How does a small protein cover a patch of exposed hydrocarbon while accommodating the positive charges beside it? That is the problem posed by this site on a DUF7793 domain-containing protein, where a helix rich in leucine, isoleucine and phenylalanine lies near lysines and an arginine.

Here is the target: MIVPVVPTDREIIEGEIASYWMDDDGVLVSLSKSPKRTVENIRGNVELVKRITGNKRVPLLIYLSNSPVPDKETRKFSTTQLPVIYSAMAMVSQPGLATFIMNILFSLKPPPIPMKSFTDDKEAKEWLKQYL

And here is the starting design, an 82-residue helical minibinder: KSTLEILLDAMKEAEKRLGEKQFDKDLDEQIEEAEKEGISSNPDDALEKLLNYDMDSDDFDPEEYFLVLFAYYKAMKEKRNQ

Structure prediction before any mutation:
């Protein structure tokens, strides 16, 4: 599991499903937590992100955790919220089958915002610069 | 090539890059998740579902599609190996 060095020089905002901070470039960084996602806690998380960013769409760098797969209603709701709060999403995780296939599928059928999976967070940050 | 054919080729490439042992481990983890979602391990059912997905629909669910793809690939790989 790939985890970031958590900064000590800025506020870390704790939410139910993620911890957040803004990096120096204006990228929102998310350290994802493992609780099962529901429509309710996704809705609360969207509100939290809006407060952090001042309602501006920002690039997201997310370090994924092992959480249970949400139900279909929750997945659909979450997808509708992505373009409201994010300009792009870079996901950081260990290399594997799902990561490889997801990148290929998203290149063929783009999600509602630019989304890409990485195994190196430096590459993820570099990719996100085009969306600042 | 169709989107399904491209993704099946990508599954073969992932197996090559990860090596069979790691690929099988990753695939088995996805099958466990597919079973929790009630996805059929019957290859004919999986293939029919993959061929009938409307990927341009507002209702398209990439997570469900991945799990069906993985279930189909596992079943076909097992037929090749006996």
């Amino acid at each position: 599991m790939i985890v970031p060095v958590v900064p000590t020089d800025r506020e870390i905002i704790e939410g139910e499903i993620a911890s957040y901070w803004m990096d120096d470039d204006g990228v929102l960084v998310s350290l994802s937590k493992s609780p099962k996602r529901t429509v309710e806690n996704i809705r609360g998380n969207v509100e939290l992100v809006k407060r952090i960013t001042g309602n501006k769409r920002v690039p997201l760098l997310i370090y994924l955790s092992n959480s249970p797969v949400p139900d279909k209603e929750t997945r659909k709701f979450s997808t509708t919220q992505l373009p409201v709060i994010y300009s792009a999403m870079a996901m950081v995780s260990q290399p594997g089958l799902a990561t490889f296939i997801m990148n290929i599928l998203f290149s063929l059928k783009p999600p509602p915002i630019p989304m890409k999976s990485f195994t190196d967070d430096k590459e993820a940050k570099e990719w996100l610069k085009q969306y600042l | 090539k169709s989107t399904l054919e491209i993704l099946l080729d990508a599954m073969k490439e992932a197996e090559k890059r990860l090596g069979e042992k790691q690929f099988d481990k990753d695939l088995d983890e996805q099958i466990e998740e597919a079973e929790k979602e009630g996805i059929s391990s019957n290859p004919d059912d999986a293939l029919e579902k993959l061929l009938n997905y409307d990927m341009d629909s507002d209702d398209f669910d990439p997570e469900e599609y991945f799990l069906v793809l993985f279930a189909y690939y596992k079943a076909m790989k097992e037929k090749r190996n006996q």

The structures and binding effects, however reasonable they seem, are computed and not measured. Every mutation is on the binder, and each variant is built on and compared with the baseline, the best design so far.

We begin with A10T and R17K in helix 1 and E33R in helix 2, which together are expected to reduce affinity. T10 reaches beyond the target's I104 to F100 and I101, and the other two positions keep their partners. But salt bridges to the target's K72 and R75 disappear, perhaps because R33 brings positive charge to an already positive region.

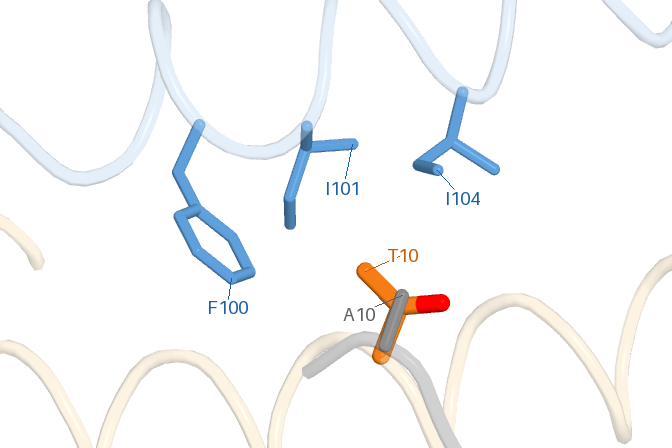
A10T, with the old side chain in gray, the new one in orange, and target F100, I101 and I104 in blue. The close-ups each come from a single predicted structure, whose polar contacts are dashed; the text follows the consensus of the predictions, so the two can differ.

R17A, E33I and the loop mutation D61E are strongly disfavored by the calculation. E61 preserves the salt bridge to target R75 and also reaches K72. However, A17 all but loses target F100, I33 only grazes target V69, and the binder's E37 no longer pairs with R75.

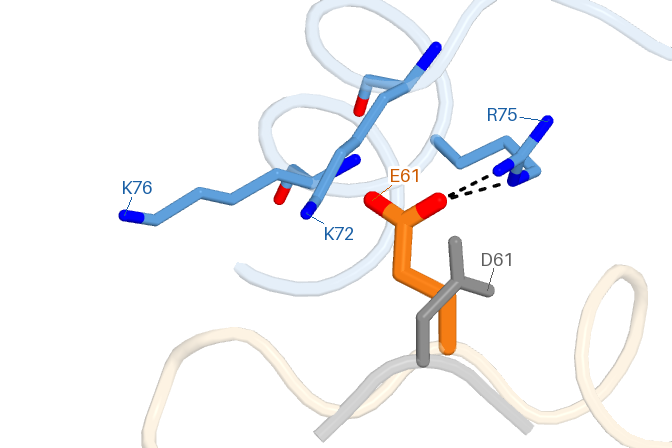
D61E beside target K72, R75 and K76.

With I6K, E13Q, D61F and F66W, the design is far less likely to bind, by the model. K6 leaves target L108, and uncharged F61 cannot pair with target R75. In helix 4, W66 trades target I101 for A98. The whole binder shifts, so the blame is hard to assign.

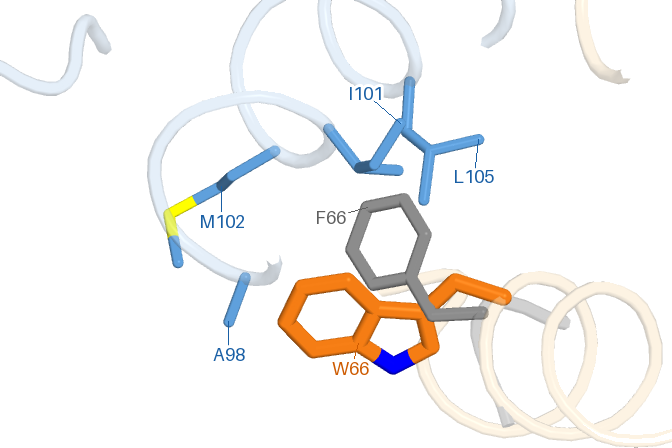
F66W among target A98, I101, M102 and L105.

Combining F66W with L18F and L27E is predicted to destabilize the complex greatly. The tryptophan lacks the phenylalanine's contacts with target I101 and M102, while positions 18 and 27 both let go of target L97. Poorer coverage of the hydrophobic helix is a likely cause.

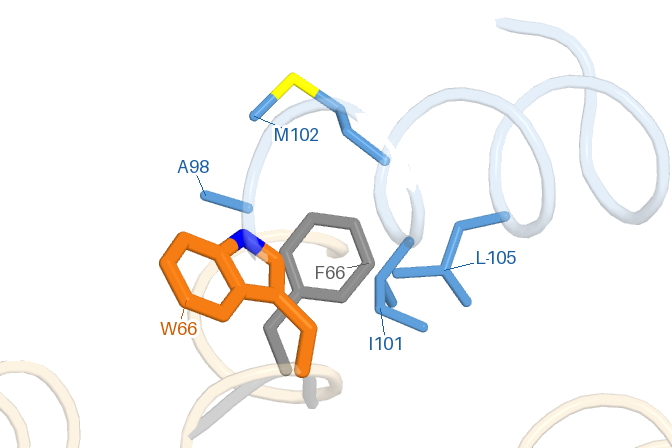
F66W in this combination, with target A98, I101, M102 and L105.

For F60Y alone, the predicted effect is positive, and this becomes the baseline. The loop phenylalanine only brushes target L105, and tyrosine brushes both L105 and K109. A hydroxyl may suit this boundary between hydrocarbon and charge, though such faint contacts do not really explain the gain.

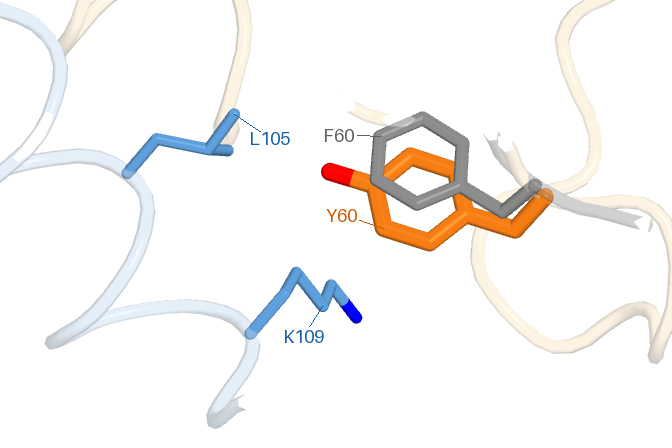
F60Y near target L105 and K109.

E63W, in helix 4, is disfavored by the calculation. Tryptophan lies against target V69 and R75, just as glutamate does. The partners being unchanged, the cost may come from removing a negative charge beside the arginine.

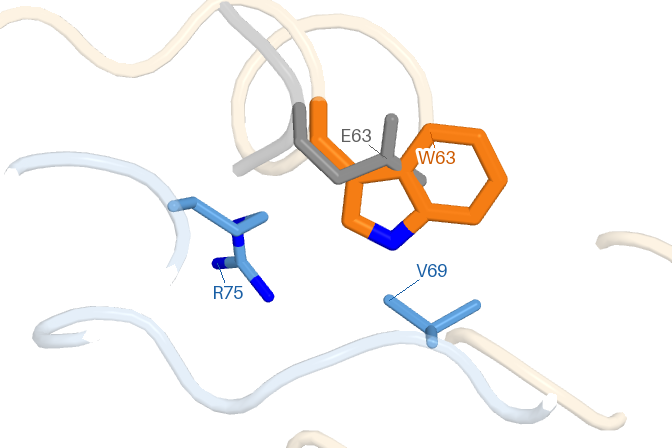
E63W beside target V69 and R75.

A10F, E13N, A14G and E33I are expected to reduce affinity sharply. The new ring at position 10 reaches target F100, but N13 and G14 nearly lose touch with that residue. Glycine may also loosen helix 1, since its flexible backbone is costly to hold in a helix.

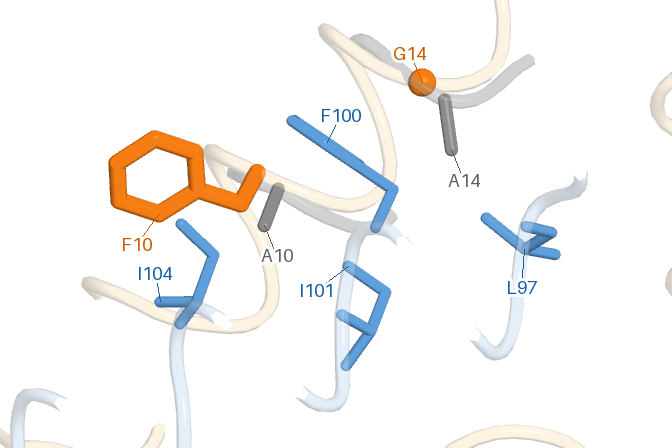
A10F and A14G with target L97, F100, I101 and I104.

The predicted effect of R17L, L27F, E63K and F70D is strongly negative. No reliable bound arrangement emerges, so we can reason only from the old contacts. Lysine would face target R75, and aspartate would put a charge where phenylalanine covers target L97 and I101.

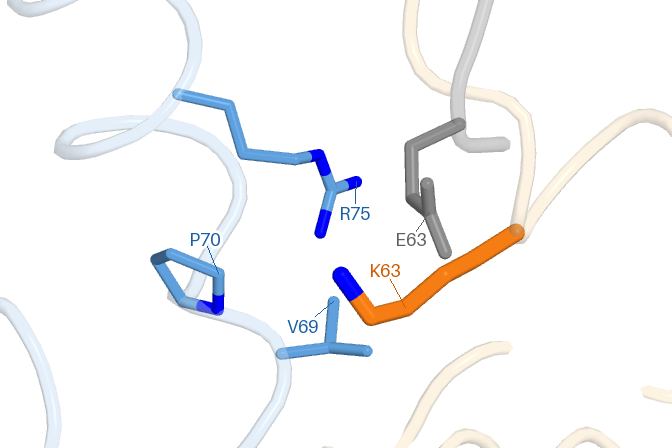
E63K, with the variant overlaid on the baseline's pose, near target V69, P70 and R75.

Y60G makes the design much less likely to bind, by the model. The faint contact with target L105 vanishes, and farther away the binder's L7 loses target I104 and its E64 loses the salt bridge to target K72. This suggests that the ring helps organize the binder even while touching little of the target.

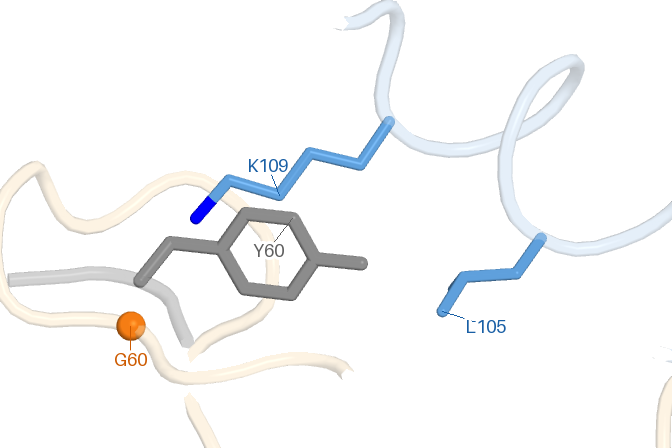
Y60G near target L105 and K109.

L18M, D26E, L51E and E63W together are predicted to stabilize the complex, and all four are carried forward. M18 stays on target L97, E26 preserves the hydrogen bond to that residue's backbone, and position 51 in helix 3 remains off the interface. W63 now touches target M102 as well as R75. Remember that E63W alone was disfavored. Its companions may let it settle differently, or may simply outweigh its cost.

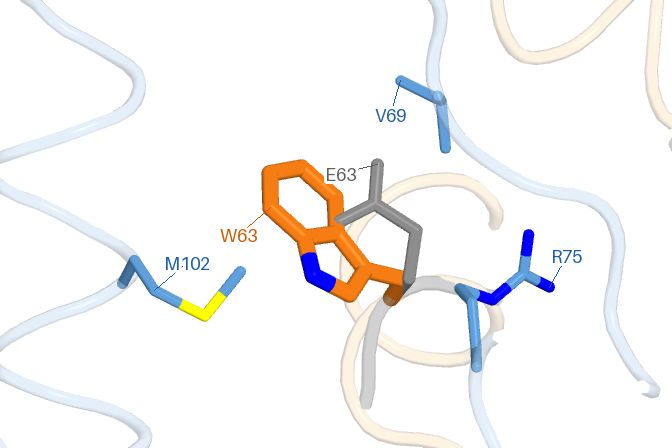
E63W with target V69, R75 and M102.

In helix 2, F23D, E26A and L27V are expected to reduce affinity greatly. Position 23 gives up its packing against target L97, V27 loses an already faint contact, and alanine has no side-chain group to accept the backbone hydrogen bond. This helix appears to lose its hold on L97.

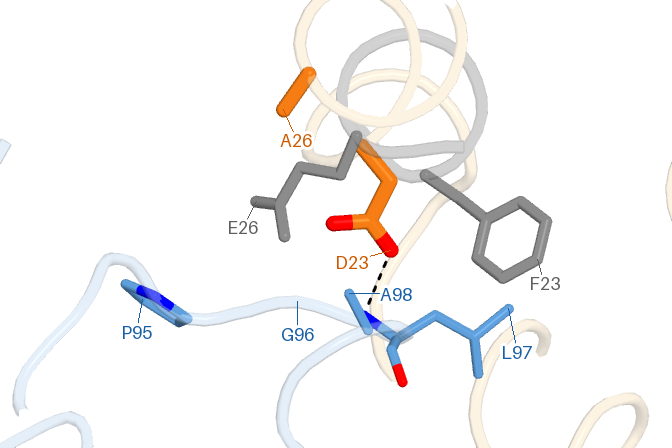
F23D and E26A, with the old binder overlaid on the new pose, near target P95, G96, L97 and A98.

The calculation strongly disfavors M11A, M18Q, E26D and L27N. Replacing the methionines leaves only glancing contacts from those positions to target I101 and L97. D26 makes no hydrogen bond here, although it does in the starting design, so that bond probably depends on the surrounding packing.

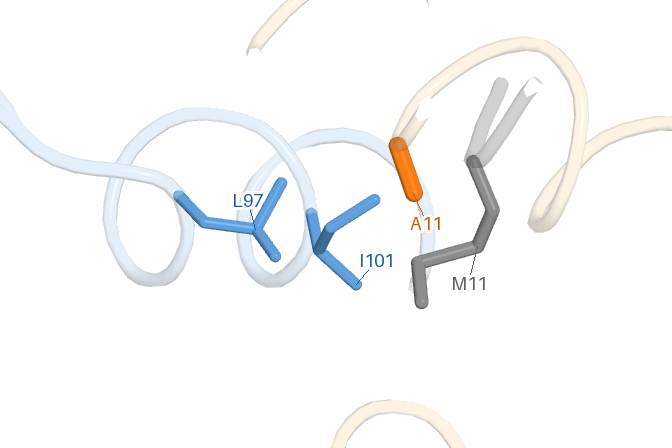
M11A beside target L97 and I101.

M76K leaves predicted affinity essentially unchanged, and the baseline stays. Neither methionine nor lysine at this helix 4 position makes a lasting contact with the target.

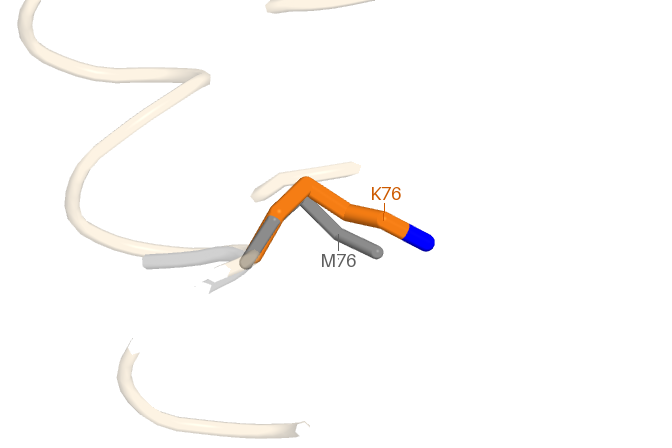
M76K on the binder, with no target residue close enough to draw.

P43E, F70L and M76K together are expected to enhance affinity, giving us a new baseline. Binder positions 43 and 76 are off the interface, and L70 keeps target L97 while releasing I101. Elsewhere, the binder's M11 regains L97, and its D56 and Y60 engage target K109. The smaller leucine may ease the fit, or replacing proline may help helix 3, but neither mutation is tested alone.

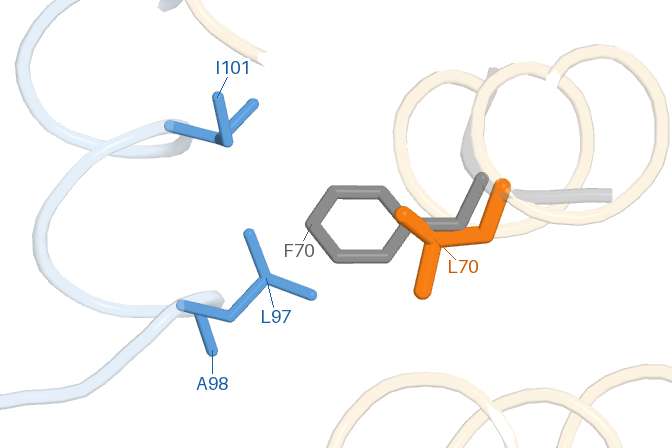
F70L with target L97, A98 and I101.

E13I, E26F, D61V and F66V are predicted to destabilize the complex severely, and the binder cannot be placed with confidence. Judging from the baseline, they remove the hydrogen bond to target L97, a salt bridge to target R75, and a ring spanning target L97, A98, I101 and M102.

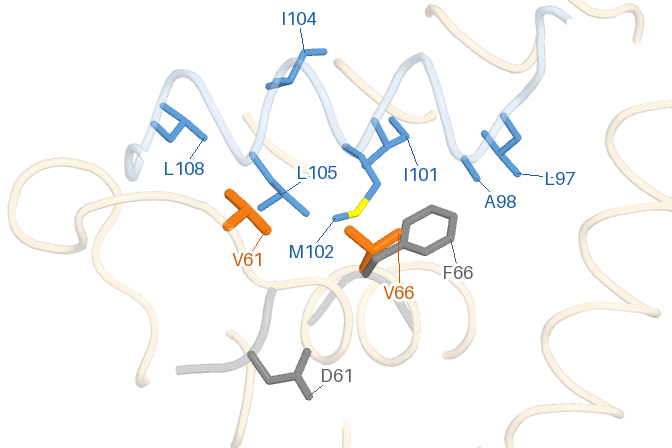
F66V and D61V, with the variant overlaid on the baseline's pose and target residues including L97, I101, M102 and L105.

For L7S, A14K, M55P and D56E, the predicted effect is again strongly negative. Both loop positions still hold target K109, and K14 still meets target F100. The clearest loss is at position 7, where leucine covers target I104, L105 and L108, but small, polar serine scarcely reaches the surface.

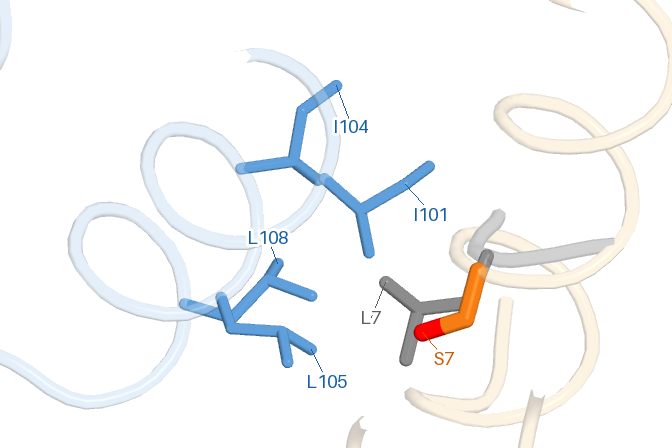
L7S facing target I101, I104, L105 and L108.

A variant carrying D9E, P62W, F66L and Y72L is far less likely to bind, by the model. Binder positions 9 and 72 are off the interface. W62 adds target F106, but L66 loses target L97 and M102, and the binder's D56 and Y60 release target K109. Extra bulk at 62 apparently cannot make up for these losses, and may contribute to them.

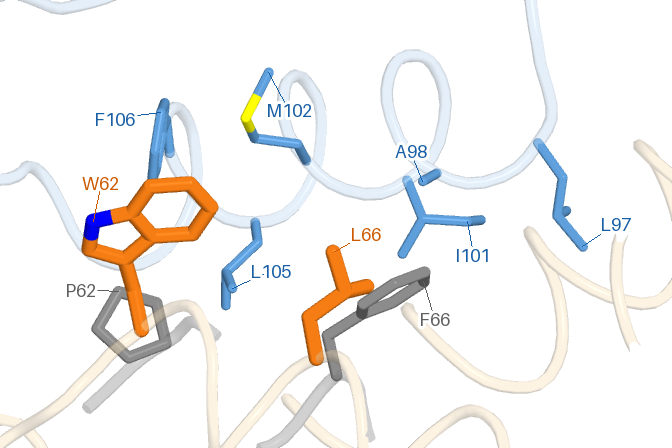
F66L and P62W with target L97, A98, I101, M102, L105 and F106.

E26L, W63F and F66D are heavily disfavored by the calculation. L26 touches target L97 but cannot make the hydrogen bond, and F63 loses target A98. D66 still lies against target A98, I101 and M102, which probably means stripping water from a carboxylate with no polar partner in return. A contact need not be a favorable one.

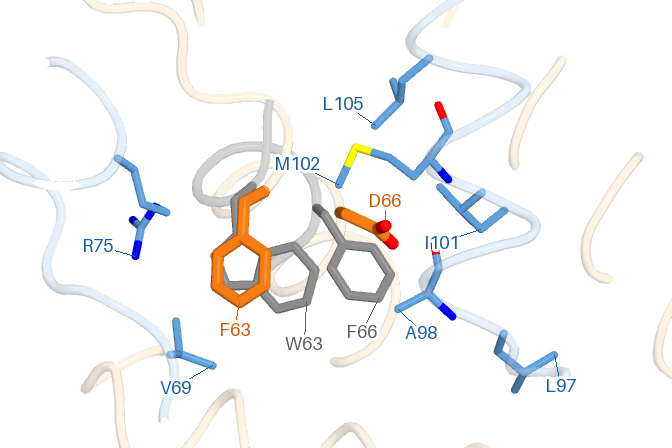
F66D and W63F with target residues including V69, R75, A98, I101 and M102.

L7A, A14S and E33I are expected to reduce affinity. Contacts at positions 14 and 33 hardly change, whereas A7 loses target I104, L105 and L108. The binder's A10 picks up I104, but that seems too little to replace the leucine.

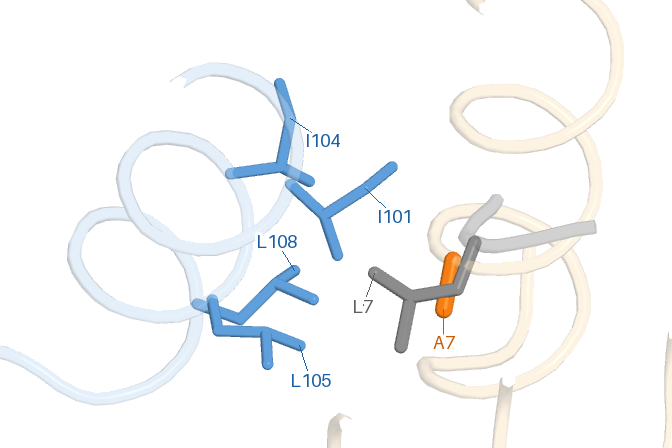
L7A facing target I101, I104, L105 and L108.

The best design overall therefore carries L18M, D26E, P43E, L51E, F60Y, E63W, F70L and M76K, and the calculation favors it strongly over the start.

Its sequence is: KSTLEILLDAMKEAEKRMGEKQFDKELDEQIEEAEKEGISSNEDDALEKLENYDMDSDDYDPWEYFLVLLAYYKAKKEKRNQ

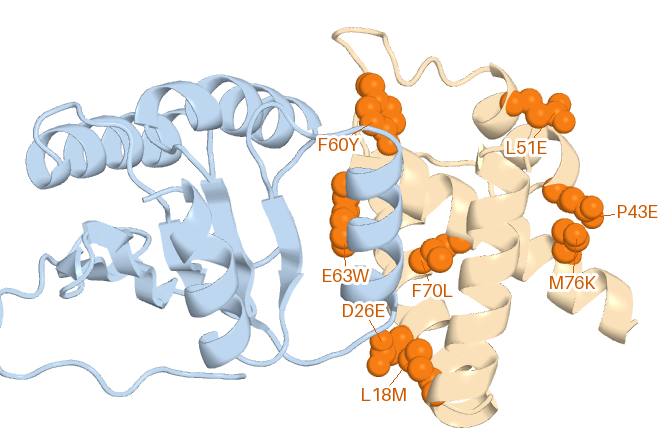
The final complex, with the target in pale blue, the binder in pale orange, and side chains that differ from the start as orange spheres.

So what does this target want? The predictions favor broad nonpolar coverage of its hydrophobic helix. The binder supplies F66 over the middle, L7 against target I104, L105 and L108, and M11, M18, F23 and L70 around target L97, whose backbone donates a hydrogen bond to an acidic side chain at binder position 26.

Along the positive edge, they favor carboxylates, with binder E37 and D61 meeting target R75, and binder E64, D59 and D56 meeting target K72, K76 and K109, respectively. Tyrosine is preferred at binder position 60, while tryptophan at 63 is favored only as part of a combination. The things to avoid, mostly inferred from grouped mutations, are small side chains at 7 and 11, glycine at 60, replacement of the phenylalanine at 66, charge against the hydrophobic patch, and added positive charge near the target's R75.